The target is a protein from Coriobacteriia that contains a NifU N-terminal domain, a family associated with iron-sulfur cluster assembly. The site is a largely helical patch, bordered by loops, that mixes charged and nonpolar side chains.

Target sequence: MRIDDEAILSRAERPARKGFAGGFDAAARGDNPFCGDQLEVRVAVLPGADGAPVIERAAFDGYACTLCAACADALLEHAEGMRVRDAAELSLDDVLALWGGLEVGRTRRGCVELPLVVLKRALVLLQ

Starting nanobody: EVQLVESGGGLVQAGGSLRLSCVASGITIGNYAMAWYRQPPGNERDWVATILRHSINYADSVKGRFTVSRDNAKNTLYLQMNSLEPEDTATYYCWDLRNKIWGQGTLVTVSS

A model of the two together, with the target as the first chain:
Amino acid sequence: MRIDDEAILSRAERPARKGFAGGFDAAARGDNPFCGDQLEVRVAVLPGADGAPVIERAAFDGYACTLCAACADALLEHAEGMRVRDAAELSLDDVLALWGGLEVGRTRRGCVELPLVVLKRALVLLQ
Amino acid sequence: EVQLVESGGGLVQAGGSLRLSCVASGITIGNYAMAWYRQPPGNERDWVATILRHSINYADSVKGRFTVSRDNAKNTLYLQMNSLEPEDTATYYCWDLRNKIWGQGTLVTVSS
Repeated sequence: MRIDDEAILSRAERPARKGFAGGFDAAARGDNPFCGDQLEVRVAVLPGADGAPVIERAAFDGYACTLCAACADALLEHAEGMRVRDAAELSLDDVLALWGGLEVGRTRRGCVELPLVVLKRALVLLQ
Repeated sequence: EVQLVESGGGLVQAGGSLRLSCVASGITIGNYAMAWYRQPPGNERDWVATILRHSINYADSVKGRFTVSRDNAKNTLYLQMNSLEPEDTATYYCWDLRNKIWGQGTLVTVSS
């Protein structure tokens, strides 16, 4: 899948998880100086069956390019319902797989990585 | 052990429809991410769609013609294929993103 594919563009146009509403338990910010993206991720958790936290809700906001916004929205949808410790182990390959192994050049790699990095940063605060 | 078994493939004329099934065992598929891929003869495996908890990402080539769904009571993922074209001829595979397991595939041949 290429950066300008309709699935990427469609999700970036109306991201379901953009914007903060309600309470959250952790937040983190990050930026990508290569493309100028600035992203905040907020996470709310509930205790799981063993007392370990499970992601109940995740949202993002900031100044994000098309690719960053689409990847953030899909990543956070995927992360909801995961144990915090499992979400903390997500890899870039896992993010790319949400799009069928999205191919990005090295100059755009940071746009795909930023949502993952910021999510993981927020999850550190919950562990 | 997790296993995925596809079925429903066959020969269909262009413009026709076909529904593929992917039955999971060893897991409950629930709301976890699952995908369909296809491999045209002599070509690499191409992504078709990924179903997430609340949404579906489709490849541009199939959007509007193909629909992914799941039936948790039957532990089954579906691919409804409408308005089939000869370019849709491929072996179709389901993929479990969590366990990283492929099914065995089911062949779809679309004749002109």

Numbering is sequential along each chain rather than by an antibody scheme. Every structure here, and every gain or loss in binding, is a computational estimate rather than a measurement. All substitutions are in the nanobody, and each variant is built on and compared with the baseline, the best design so far.

The first variant combines T50N and Y58R in CDR2. The threonine rests against target L98, while the tyrosine only grazes target M1 and A7. Predicted binding is much weaker. No reliable pose emerges, so the cause is uncertain, though a new positive charge near target R11 could be unfavorable.

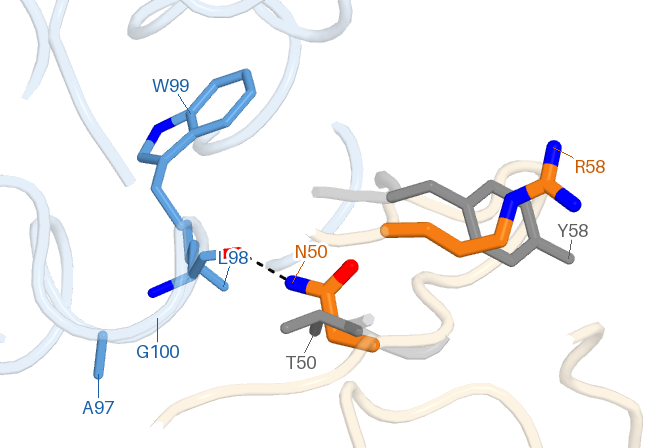
T50N and Y58R near target A97, L98, W99 and G100, with old side chains gray, new ones orange and target residues blue. These views use one predicted model apiece and draw its polar contacts as dashes; the text goes by what most predictions agree on, which may be fewer bonds.

The next pairs L52M in CDR2 with L97Y in CDR3. Binder L52 lies against target E77, and binder L97 against target A97. This variant is predicted to bind far more tightly and becomes the baseline. The methionine reaches target A74 and H78 as well as E77. The tyrosine covers target A97 and L98 and hydrogen-bonds to the A97 backbone. Both larger side chains plausibly fill space the leucines leave open, outweighing the loss of binder T50's packing on target L98 and binder S55's hydrogen bonds to target E77.

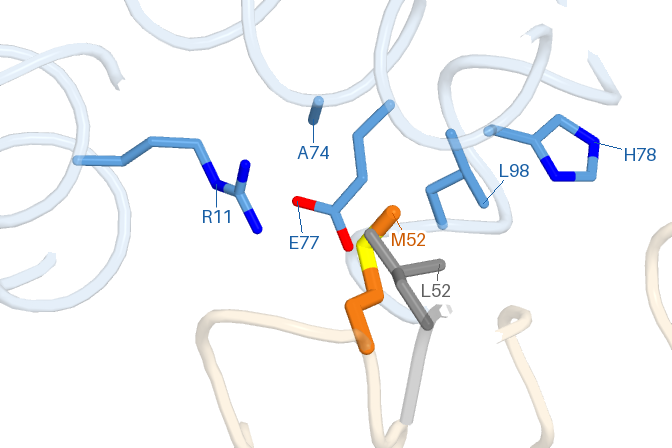
L52M beside target A74, E77 and H78.

M52V and Y97M change the same positions, replacing the methionine on target A74, E77 and H78 and the tyrosine on target A97 and L98. The pair is expected to hurt badly, and the model finds no convincing complex. Valine may be too short to span its patch, and methionine lacks the ring's broad face.

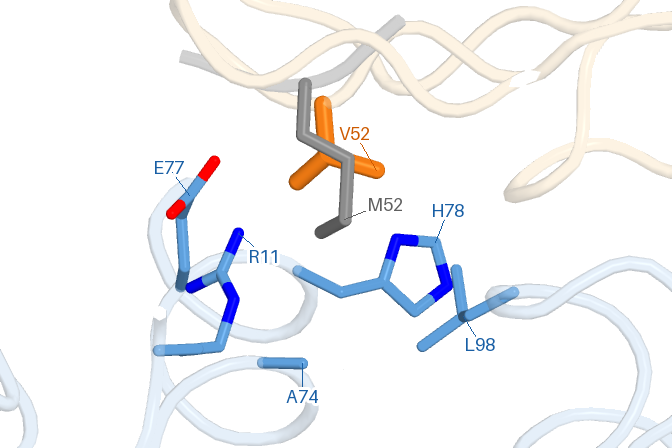
M52V, laid onto the baseline pose, near target A74, E77 and H78.

A33Q in CDR1 comes with R98Y in CDR3. The alanine sits just within reach of target H78 and L98, and the arginine hydrogen-bonds to the backbone of target G81. The variant underperforms by a wide margin in silico. With no dependable pose, one can only suspect that glutamine crowds the alanine's space or that tyrosine fits poorly by the target loop.

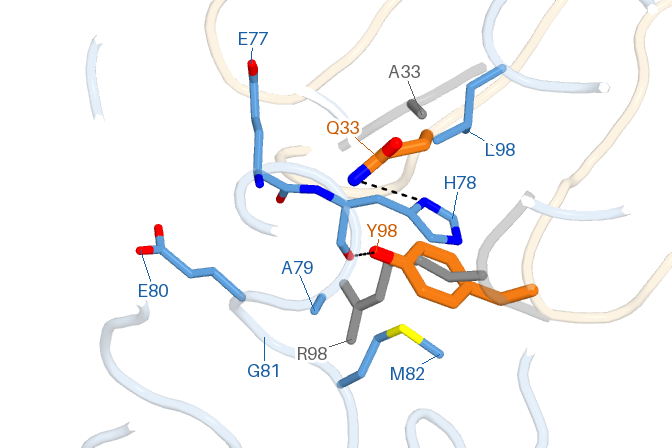
R98Y and A33Q near target H78, G81 and L98.

R53Y and S55W put aromatic rings into CDR2. Binder R53 forms a salt bridge with target E80 and meets E77 through packing and a backbone hydrogen bond, though it lies near the like-charged target R17. Binder S55 hydrogen-bonds to target R11. The combination is predicted to be very damaging, leaving no credible pose. Bulky rings may be poor replacements on such a charged surface.

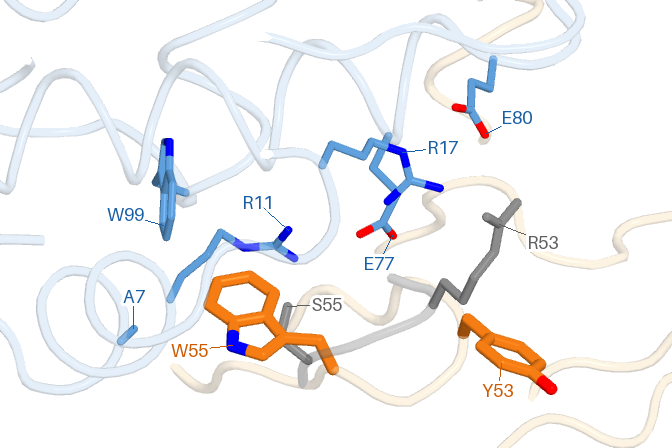
S55W and R53Y, laid onto the baseline pose, near target R11, R17, E77 and E80.

M52H and H54Y alter the methionine on target A74, E77 and H78 and a histidine that brushes target A16, R17 and E77. Predicted binding falls sharply, and the binder's placement becomes uncertain. A rigid, polar imidazole may be unable to follow the helix surface as methionine does.

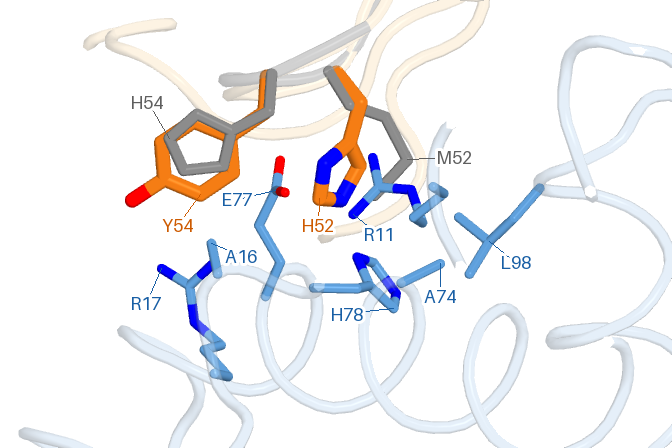
M52H and H54Y, laid onto the baseline pose, near target R17, A74, E77 and H78.

N57I replaces an asparagine in faint contact with target M1, A7 and W99, while Y97R replaces the ring on target A97 and L98. This variant is predicted to bind much more weakly. The isoleucine packs against target W99, and the arginine keeps the tyrosine's contacts, including the hydrogen bond. Some starting contacts return, but binder M52 loses target A74 and binder R53 loses its backbone bond to target E77. These shifts, or the cost of placing a charge on a nonpolar patch, may explain the result.

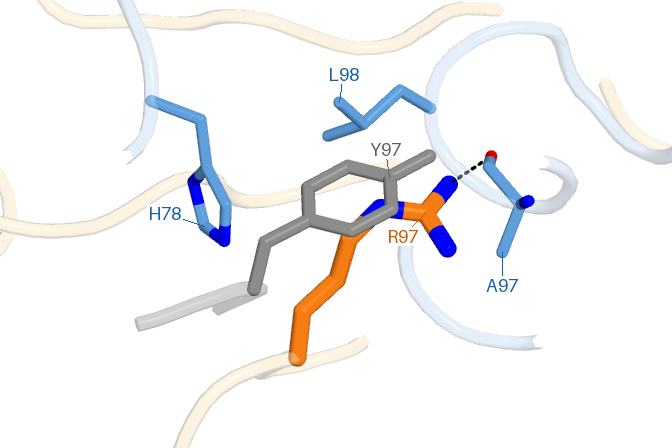
Y97R beside target H78, A97 and L98.

S55R and N57D introduce opposite charges in place of the serine bonded to target R11 and the asparagine near target M1, A7 and W99. They are expected to hurt considerably, and no trustworthy pose results. An arginine at binder position 55 would face target R11, making repulsion a likely contributor.

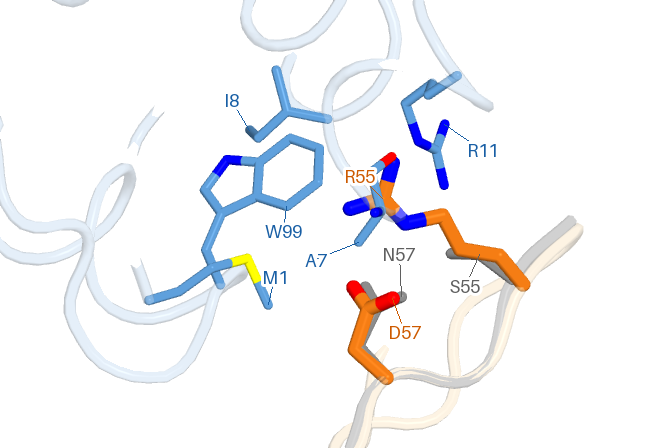
S55R and N57D, laid onto the baseline pose, near target M1, A7, R11 and W99.

S55R is then paired with R53K, changing both the hydrogen-bond partner of target R11 and the arginine that engages target E77 and E80. Predicted binding is again far weaker, with no settled pose. Lysine preserves the charge at position 53, which casts suspicion on the shared S55R, although lysine's shorter reach could also matter.

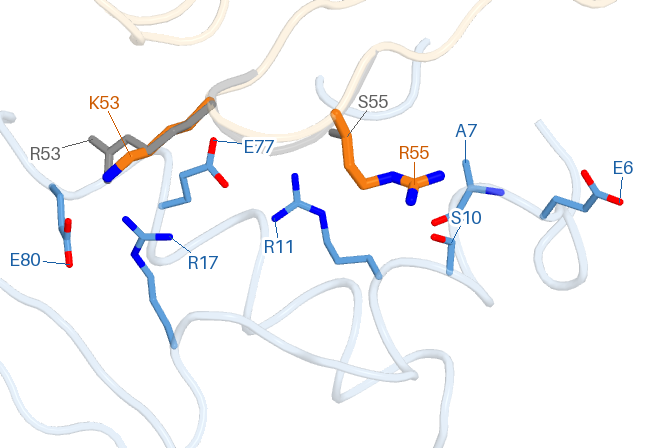
S55R and R53K, laid onto the baseline pose, near target R11, E77 and E80.

Y32D and Y97R exchange tyrosines for charged residues, one in CDR1 against target G81 and the other on target A97 and L98. The variant is predicted to be severely damaging and yields no reliable complex. Aspartate may be repelled by the nearby target E80, and arginine again brings charge to a nonpolar surface.

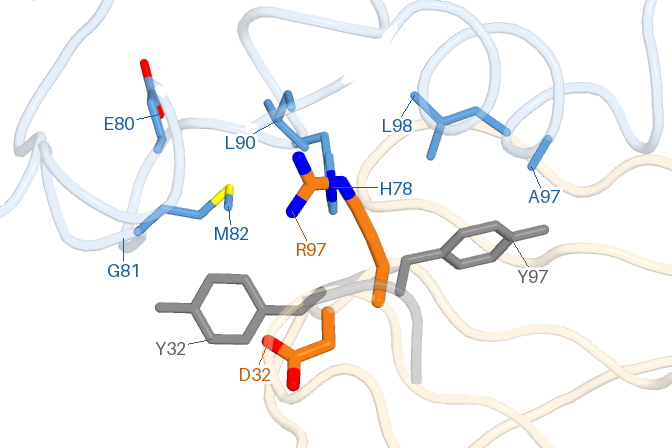
Y97R and Y32D, laid onto the baseline pose, near target E80, G81, A97 and L98.

Another variant combines S55Q, Y97F and R98S. The old residues hydrogen-bond to target R11, the A97 backbone and the G81 backbone, respectively, and the tyrosine also covers target A97 and L98. It outperforms the baseline in silico, and all three substitutions are carried forward. Glutamine keeps the bond to target R11 and adds one to the target A7 backbone. Phenylalanine preserves the packing, while serine only skims target H78. The glutamine's reach may supply the gain, and the lost CDR3 hydrogen bonds appear dispensable in this combination.

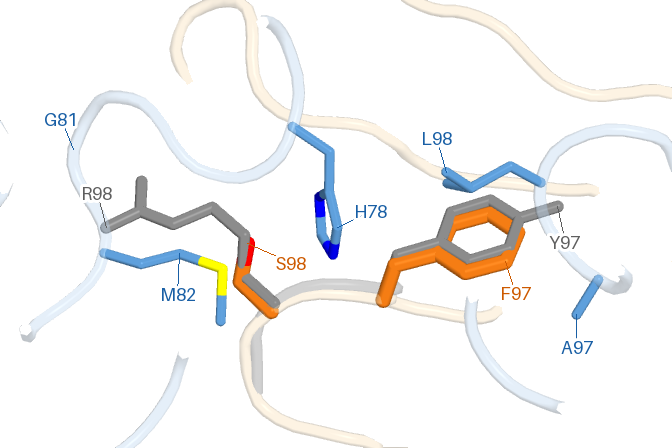
Y97F and R98S near target H78, G81, A97 and L98.

Q55S and F97L restore starting residues, removing the glutamine bonded to target A7 and R11 and the ring on target A97 and L98. The result is predicted to bind far more weakly. Serine bonds to target R11 and E77 but not A7, and leucine still touches target A97 and L98. Elsewhere, binder N57 gains contacts with target L98 and W99, while binder T50 loses a hydrogen bond to the L98 backbone and binder Y32 leaves target G81. Since serine served in an earlier baseline alongside an aromatic residue 97, the missing ring may be the larger cost.

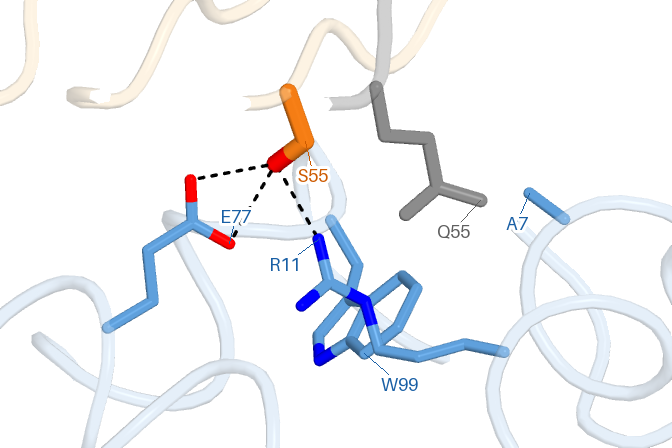
Q55S among target A7, R11, E77 and W99.

Q55R with F97L replaces the same glutamine at target A7 and R11 and the same ring at target A97 and L98. It underperforms heavily in silico, without a convincing pose. Repulsion from target R11 may compound the loss of aromatic packing.

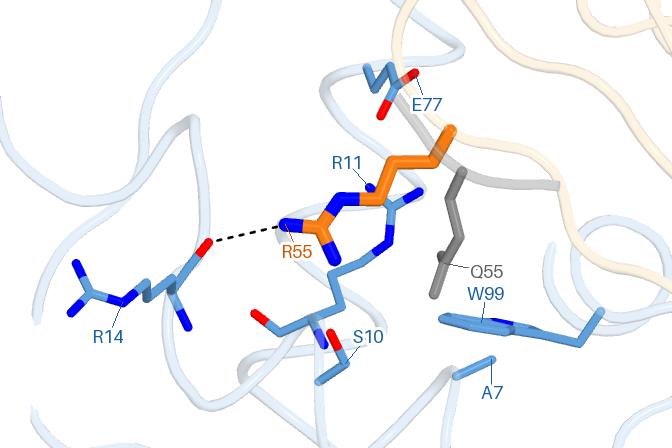
Q55R near target A7, S10, R11 and R14.

M52N and K100L change the methionine on target A74, E77 and H78 and a CDR3 lysine that forms a salt bridge with target D94. Together they are expected to hurt greatly, and the pose is unresolved. Asparagine is shorter and more polar than methionine, and leucine cannot pair with aspartate, so either could be responsible.

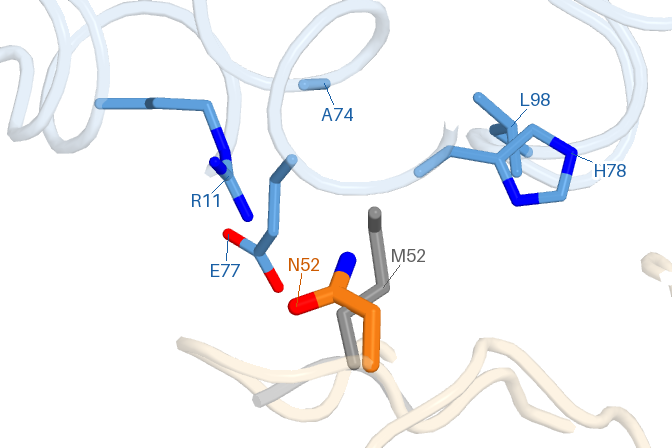
M52N, laid onto the baseline pose, near target A74, E77 and H78.

M52V accompanies F97Y, altering the contacts with target A74, E77 and H78 and with target A97 and L98. Predicted binding is much weaker, and no dependable pose is found. Tyrosine at 97 belongs to an earlier baseline, so the short, branched valine is the likelier cause.

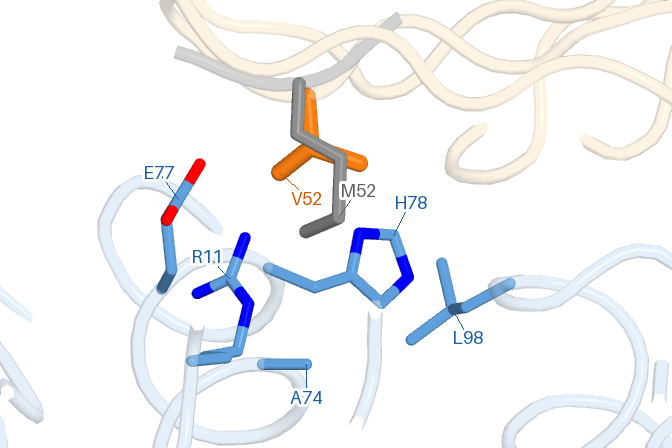
M52V with target R11, A74, E77, H78 and L98, shown on the baseline pose.

Y32N and H54D replace the tyrosine against target G81 and a histidine that now only grazes target E77. The pair is predicted to be advantageous and becomes the baseline. Asparagine makes no lasting contact, and binder R53 stops packing on target E77. The aspartate, however, forms a salt bridge with target R17 and engages E77 through packing and a backbone hydrogen bond. These gains probably outweigh its proximity to the acidic target D73 and E77, though neither substitution is tested alone.

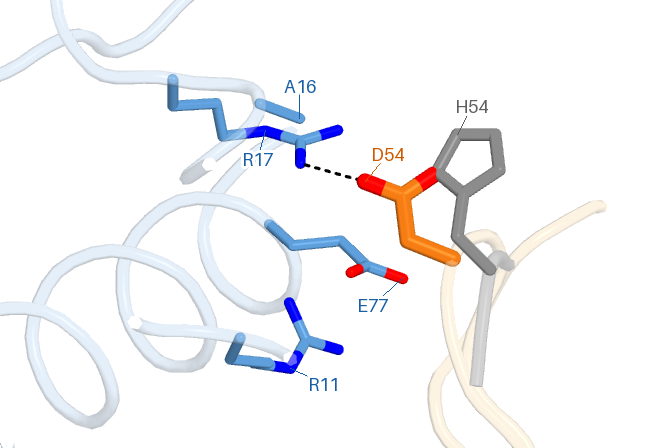
H54D near target R11, A16, R17 and E77.

A33K and F97M replace the small residue near target H78 and L98 and the ring on target A97 and L98. The variant is predicted to be strongly damaging, with no credible pose. Lysine may overfill the space at position 33, while methionine may cover the nonpolar patch less well.

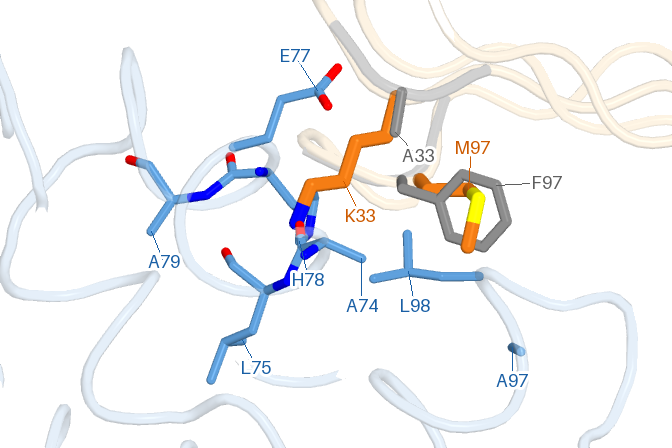
F97M and A33K, laid onto the baseline pose, near target H78, A97 and L98.

A33G and F97S shrink that alanine by target H78 and L98 and that phenylalanine on target A97 and L98. Predicted binding is weaker, and the nanobody adopts a different pose. Glycine makes a backbone hydrogen bond to target E56, while serine bonds to E56 and touches target L46. Removing the ring may leave too little to hold the original site.

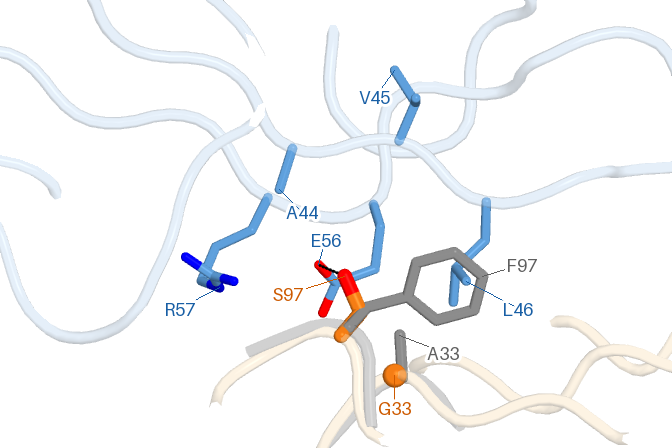
F97S and A33G, with the old binder laid onto the new pose, near target L46 and E56.

The best design overall carries Y32N, L52M, H54D, S55Q, L97F and R98S. It is predicted to bind far more tightly than the starting nanobody, with a confidently modelled interface.

Final nanobody: EVQLVESGGGLVQAGGSLRLSCVASGITIGNNAMAWYRQPPGNERDWVATIMRDQINYADSVKGRFTVSRDNAKNTLYLQMNSLEPEDTATYYCWDFSNKIWGQGTLVTVSS

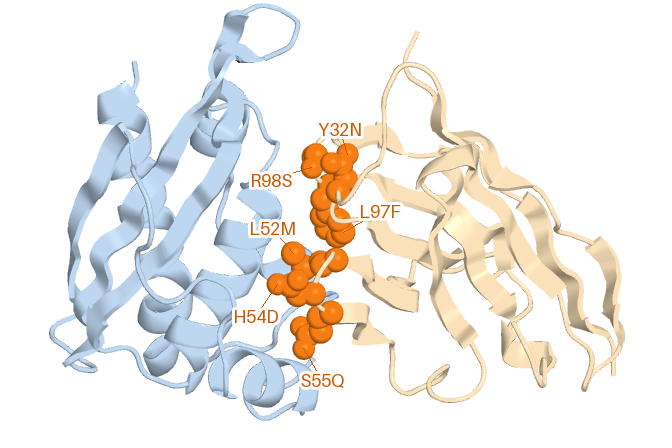
The whole final complex, with the target pale blue, the binder pale orange and side chains that differ from the start as orange spheres.

Because the substitutions come in groups, the preferences at individual positions remain inferences. The predictions favor an aromatic ring at binder position 97 over target A97 and L98, and a long, flexible, nonpolar methionine at 52 across target A74, E77 and H78. Beside these, they favor a neutral glutamine at 55 that hydrogen-bonds to target R11 and the A7 backbone, and an aspartate at 54 paired with target R17. The best design also retains binder W47 against target W99 and G100, T50 bonded to the target L98 backbone, R53 at target E77, and K100 paired with target D94.

The predictions disfavor arginine at binder position 55, short or polar residues at 52, nonaromatic residues at 97, and long side chains in place of binder A33. Contacts with target G81 appear expendable when the rest of the interface is well matched.